# Shaping a minibinder against a Neisseriaceae phage-associated protein

A tryptophan on a β-strand is the landmark of this site on the target, a phage-associated protein from Neisseriaceae. Several phenylalanines and leucines share the surface with it, along with an arginine and a glutamine. An 82-residue minibinder lays its first two helices across them. Every structure and every judgement about binding here comes from computation, not from experiment.

Target sequence: MSGLIRVYVVQSLNSGDFLCPYEGDVGFTPYLYRAGFFYNYEEAVETALEEIGQNFHVFGFWADQDKQVN

Starting binder: SEEERKRILREILEEMLSAVKVNAKIGALLPIRNVVDFVVEVLKYFEENEDVREFIKEVKKAAKKLDVDKIISLIENLLKKL

Structure prediction before any mutation:
């Protein structure tokens, strides 16, 4: 059975856009389903501070990480 | 385990409520719909619970209307049933 794992998503409160972390690159998207997941809260906060500044929120969600890769 | 599933379900709804309220406060209605769509997909793992099934149906309807107060009410009511 697939398990749920805690993930973190960063939102800019200036625009409502979500961060998309990708191997050292950062983008913004208005769509949560395109947002990148952080699996480490501190990393999410660090990235948010670098890219947004003070006006952000880090959401903790649950996601199905284990779709079972062969 | 059933205990873990119930704990996670409660956390999912509490985080959803927080996310909706934060975005409501700043007037960001599109993110609220995005949060609902995202959480509904996760809640499908809990559809054996009749209250969850009803919640999914009603919250998707409220999200289409961007009825933030209804979304909040639905979340709070489901949390009370847990």
């Amino acid at each position: 059975m697939s398990g749920l794992i805690r993930v973190y998503v960063v939102q800019s409160l200036n625009s409502g856009d979500f961060l998309c972390p990708y191997e050292g690159d950062v983008g913004f998207t208005p769509y949560l389903y395109r947002a990148g997941f952080f699996y480490n809260y501190e990393e999410a906060v660090e990235t948010a501070l670098e890219e947004i500044g003070q006006n952000f929120h880090v959401f903790g969600f649950w996601a199905d990480q284990d779709k079972q890769v062969n | 385990s059933e205990e873990e599933r119930k704990r996670i379900l409660r956390e999912i709804l509490e985080e959803m409520l927080s996310a909706v309220k934060v975005n409501a406060k700043i007037g960001a209605l599109l993110p609220i719909r995005n949060v609902v769509d995202f959480v509904v997909e996760v809640l499908k793992y809990f559809e054996e619970n009749e209250d969850v099934r009803e919640f999914i149906k009603e919250v998707k309807k409220a999200a289409k209307k961007l009825d933030v107060d209804k979304i909040i009410s639905l979340i709070e009511n489901l949390l009370k049933k847990l």

Binder helix 1 runs from the target's Trp62 past Phe59 to Leu13, while helix 2 covers the target's Phe18, Leu32, Phe61 and Leu4. Each design is made from the best one so far, the current lead, and compared with it.

## Along the two contact helices

With I12R+V22I installed, the binder is predicted to be far inferior. In the starting design, Ile12 of helix 1 rests on target Trp62, and Val22 lies against target His57 and Phe59. The variant cannot be placed reliably on the target. Pushing a charge into the nonpolar contact with Trp62 is a plausible cause, although this pair cannot separate the two substitutions. Neither is kept.

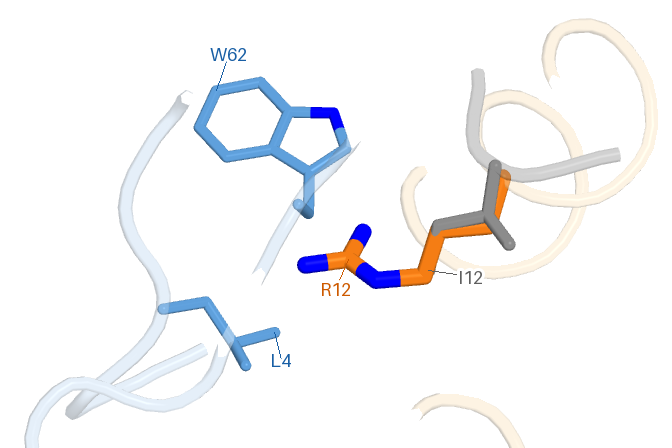
I12R beside target Leu4 and Trp62, with the old side chain in gray, the new one in orange and target residues in blue. Dashes in these pictures mark polar contacts in a single prediction; the text follows the consensus of the predictions, so the two can differ.

Modelling suggests that N34G+F38D loosens binding relative to the current lead. On helix 2, Asn34 hydrogen-bonds to the backbone of target Pro30 and touches Leu32, while binder Phe38 sits among target Leu32, Phe37 and Phe61. No dependable arrangement emerges for the variant, which is dropped. Glycine has no side chain to make the bond, and aspartate is costly to bury among hydrophobic groups, so either could be responsible.

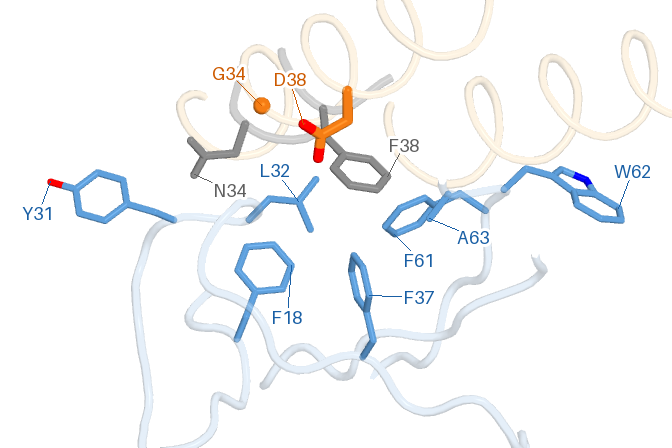
N34G+F38D, with target residues including Tyr31, Leu32, Phe37 and Phe61.

Once E15Q+N34Q is in the sequence, affinity is expected to be higher. Binder position 15 gives up its salt bridge to target Arg6 but gains a hydrogen bond to the backbone of Gly60. Binder Gln34, one methylene longer than asparagine, bonds to the target backbone at both Pro30 and Leu32 and lies against Tyr31 and Leu32. The added backbone bonds may outweigh the losses, which include the bond from binder Glu11 to target Trp62. This design becomes the current lead.

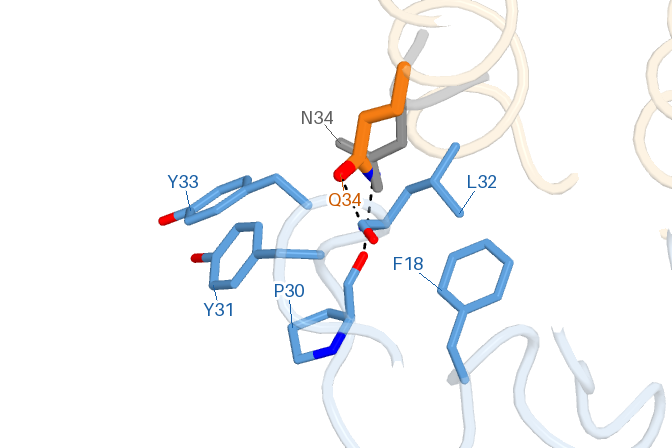
N34Q near target Pro30, Tyr31 and Leu32.

The Q15E+Y45H variant is predicted to bind better. Restoring binder Glu15 recovers the salt bridge to target Arg6, this time with the Gly60 backbone bond as well. On helix 2, His45 keeps the tyrosine's contact with target Leu4 and its hydrogen bond to Asp64, though it no longer presses against that aspartate. Binder Phe46 gains contact with target Leu4, while binder Glu11 eases off target Trp62. The credit cannot be divided, and both substitutions go forward.

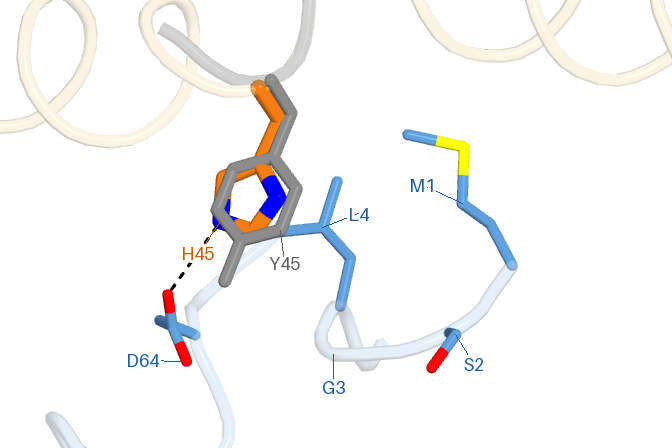
Y45H with target Gly3, Leu4 and Asp64 among its neighbours.

## The hydrophobic contacts

I12V+F46Y is flagged for a possible large loss of affinity. Binder Val12 still reaches target Trp62, with one carbon fewer to offer. Binder Phe46 lies against target Met1 and Leu4, whereas Tyr46 makes no lasting contact. Binder Ile8 also loses target Met1, and binder Phe38 loses target Ala63. The added hydroxyl may suit this nonpolar spot poorly, or the smaller valine may unsettle the packing. The current lead stands.

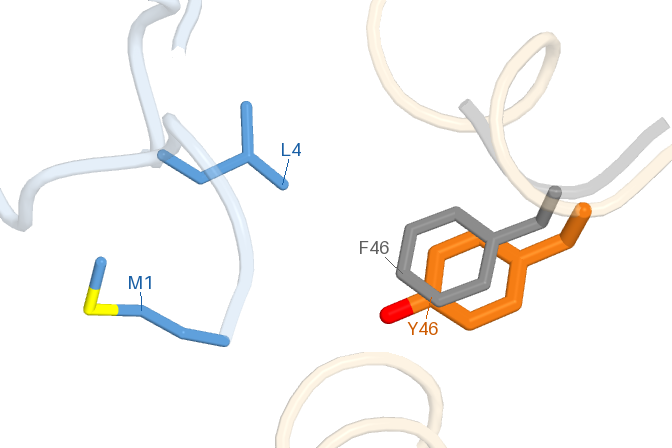
F46Y beside target Met1 and Leu4.

Here is what I26L+V42M does in the model: it sharply lowers affinity. Binder Leu26 touches target Leu13, as isoleucine does. Binder Val42 spans target Leu4 and Trp62, but Met42 holds only Trp62, and binder Phe38 again slips off target Ala63. Both substitutions stay hydrophobic while removing a β-branch, which suggests that shape matters at one or both positions. The pair is discarded.

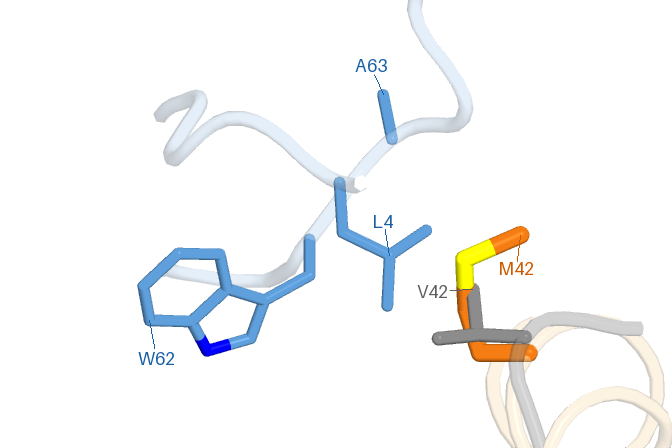
V42M with target Leu4, Trp62 and Ala63.

With V35L+F38M in place, the computed result is a much poorer binder. Binder position 35 only grazes the target as either valine or leucine. Met38 retains target Leu32 and Phe61 but loses Phe37 and Ala63, and binder Gln34 loses its bond to target Pro30. A flexible chain probably fills this patch less well than a broad ring, though binder Leu35 may share the blame. Neither substitution is retained.

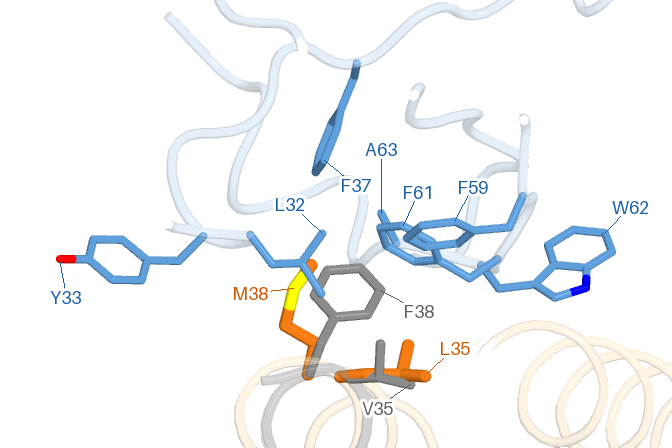
V35L+F38M among target residues including Leu32, Phe37, Phe59, Phe61 and Ala63.

The modelled complex suggests that V22I on its own tightens binding. In the current lead, binder Val22 touches only target His57; isoleucine's extra carbon extends the contact to Leu13 and Phe59. Binder Glu15 also settles against target Phe59 and Phe61 while losing its salt bridge to Arg6, so that bridge appears dispensable. V22I joins the current lead. This points to I12R as the likely problem in the earlier I12R+V22I pair, although the surrounding sequence has since changed.

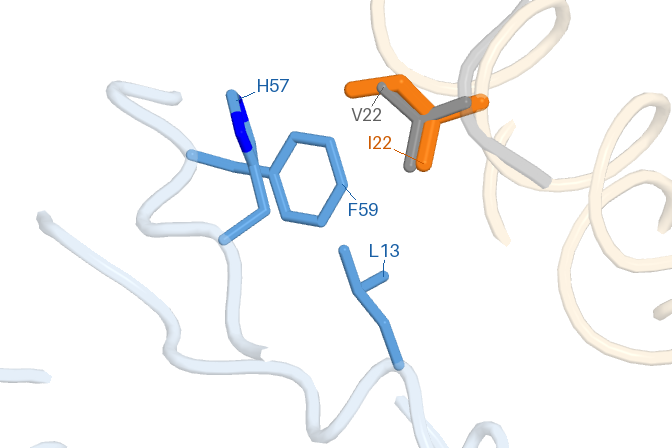
V22I beside target Leu13, His57 and Phe59.

## Polar positions in and around the interface

Once K6L is in the sequence, predicted affinity is essentially unchanged. Position 6 belongs to binder helix 1, but neither lysine nor leucine there engages the target consistently, which probably explains the indifference. Lys6 stays.

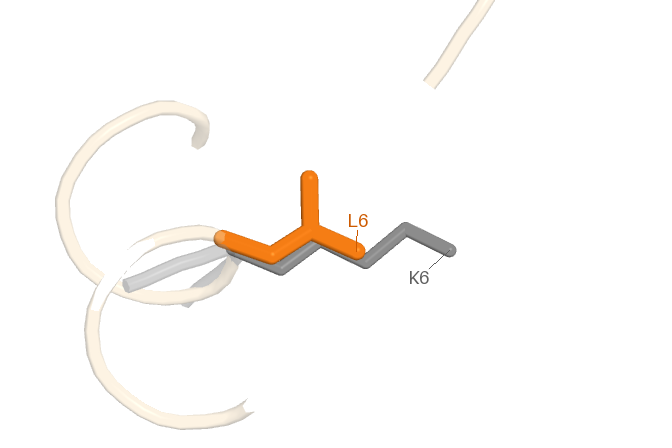
K6L on the binder, with no target residue near enough to be drawn.

The N23L+V42W variant is expected to bind far worse. Binder Asn23 hydrogen-bonds to target Gln11, which a leucine side chain cannot do. Tryptophan is also much bulkier than binder Val42 and may not fit against target Leu4 and Trp62. The variant has no trustworthy bound position, so both explanations rest on the current lead's contacts. The design is set aside.

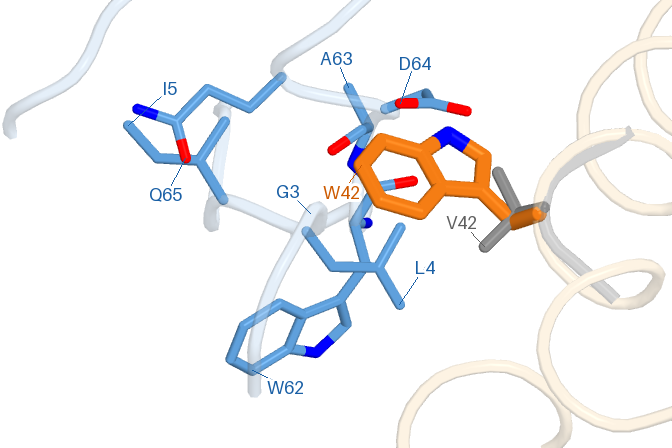
V42W, with the variant laid onto the earlier design's pose, near target Leu4, Trp62, Ala63 and Asp64.

E15Y is flagged for a possible steep drop in affinity. Binder Glu15 lies along target Phe59, Gly60 and Phe61. Tyrosine keeps Gly60 and both touches and hydrogen-bonds to target Arg6, but loses the two phenylalanines. The rigid ring seems less able to follow the strand than a slender glutamate or glutamine, and the new hydrogen bond does not appear to compensate. Glu15 remains.

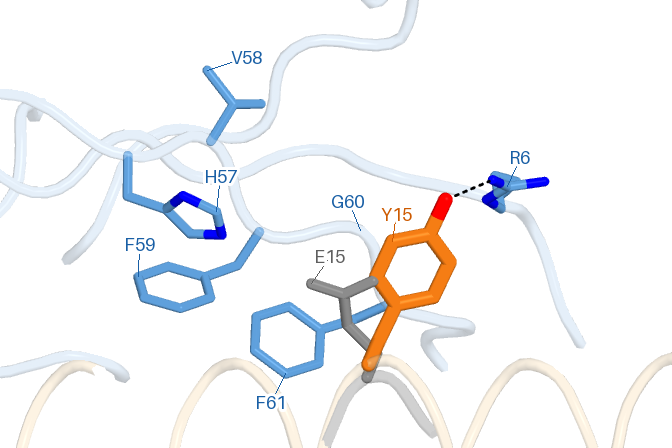
E15Y with target Arg6 and the strand from His57 to Phe61.

What N23V does, by prediction, is lower affinity greatly. Valine is close to asparagine in size but cannot hydrogen-bond to target Gln11, and the model finds no convincing placement for the binder. This single substitution isolates binder Asn23 as important, probably for that bond, and suggests that losing it could also account for the N23L+V42W result. Asn23 is kept.

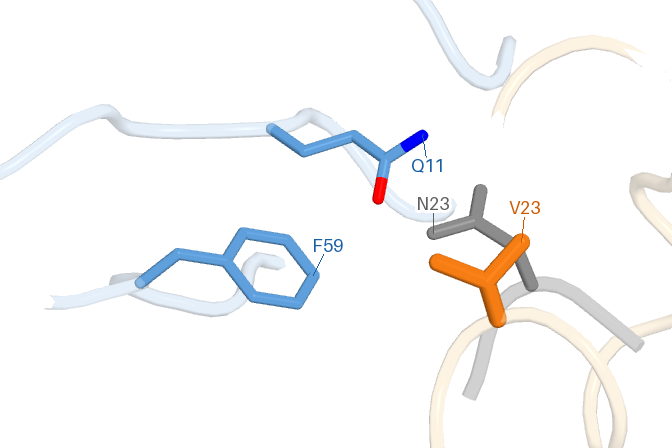
N23V beside target Gln11 and Phe59.

With E15R+E41Q installed, the binder is predicted to be much weaker. Binder Arg15 brings a positive charge close to target Arg6 and keeps Gly60 while losing Phe59 and Phe61. On helix 2, Glu41 has no stable contact and Gln41 merely brushes target Lys67. Repulsion and poorer packing at position 15 are the likelier causes, even though binder Glu11 regains contact with target Trp62. The current lead is unchanged.

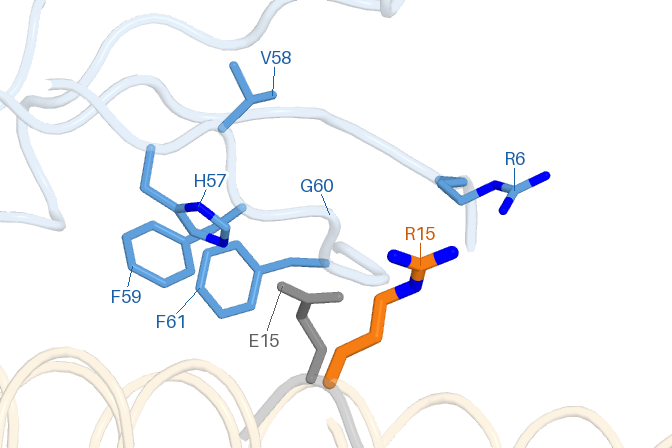
E15R near target Arg6, Phe59, Gly60 and Phe61.

## The start of helix 2 and the helices behind the interface

The modelled complex suggests that P31Q strengthens binding. Binder Pro31 only skims target Gln11, Gly16 and Phe18. Glutamine rests on Phe18 and hydrogen-bonds to the backbone of Gly16, and binder Glu15 recovers its bond to the backbone of target Gly60. As at binder position 34, a long amide side chain appears well suited to reaching exposed target backbone. P31Q is carried forward.

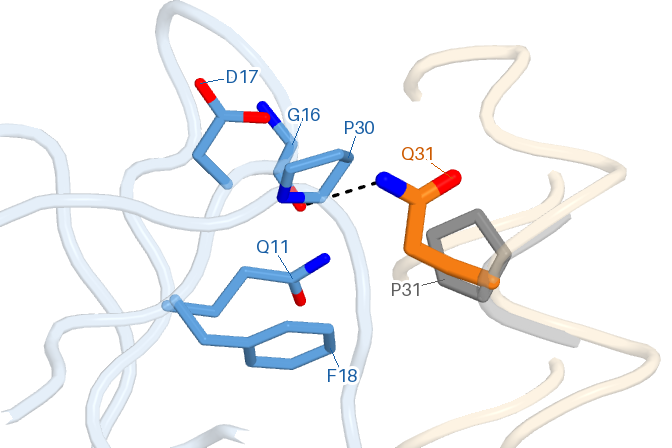
P31Q with target Gln11, Gly16 and Phe18 among its neighbours.

Once A63G is in the binder, affinity is expected to stay about level. This position is on helix 3, and neither residue holds a contact with the target. Glycine generally destabilizes helices, but no such cost is evident in the binding prediction. The alanine is retained.

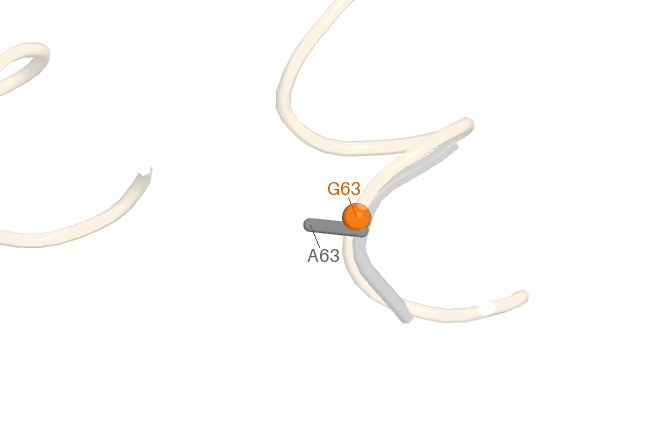
A63G on the binder, with no target residue close enough to show.

The K61E+D69E variant is predicted to bind about as well as the current lead. One substitution reverses a charge on binder helix 3, and the other lengthens an acidic side chain on helix 4. Neither position has a persistent target contact before or after, and the pair is not adopted.

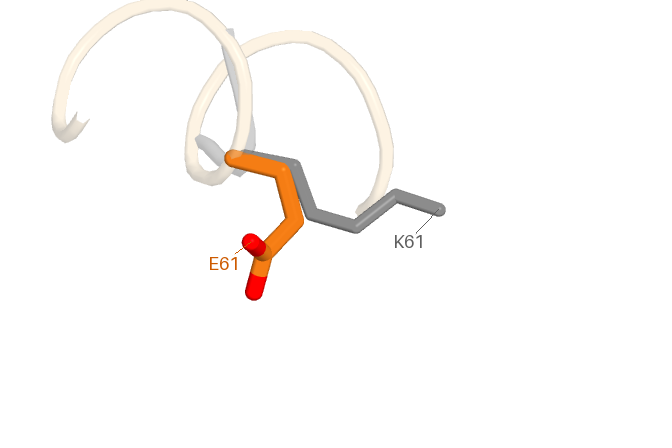
K61E on the binder, too far from the target for any of its residues to be drawn.

## What the target wants from a binder

The best design overall carries V22I+P31Q+N34Q+Y45H, with position 15 back at its original glutamate. It is predicted to bind far better than the starting design, and its interface is modelled with confidence.

Final binder: SEEERKRILREILEEMLSAVKINAKIGALLQIRQVVDFVVEVLKHFEENEDVREFIKEVKKAAKKLDVDKIISLIENLLKKL

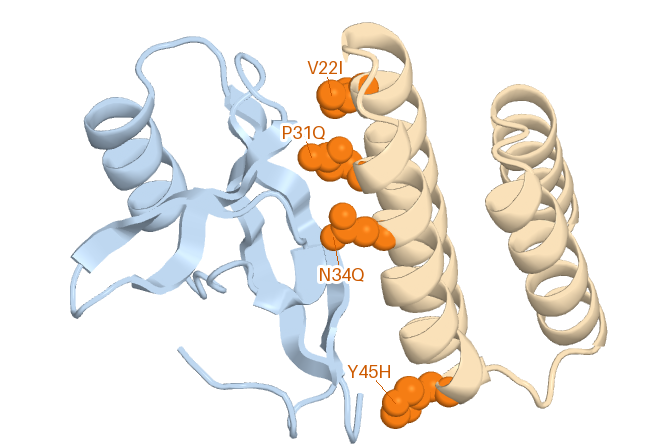
The whole final complex, with the target in pale blue, the binder in pale orange and side chains that differ from the start as orange spheres.

The predictions favor a closely fitted hydrophobic centre. Binder Ile8, Ile12 and Val42 surround target Trp62, and binder Phe46 covers target Met1 and Leu4. The ring of binder Phe38 spans target Leu32, Phe37, Phe61 and Ala63, while isoleucine suits binder position 22 better than valine, against target His57 and Phe59.

Around that centre, they favor side chains that can reach hydrogen-bond partners: binder Asn23 for target Gln11, binder His45 for target Asp64, and binder Glu15, Gln31 and Gln34 for the target backbone. Single substitutions support the choices at binder positions 15, 22, 23 and 31; the others rest on paired changes or modelled contacts alone.

The predictions argue against a nonpolar residue at binder position 23 and against tyrosine or arginine at 15. With the caution due to paired changes, they also disfavor charge at 12 or 38, extra bulk at 42, and seemingly mild swaps of Phe38 or Phe46. Substitutions at binder positions that do not touch the target offer little predicted gain.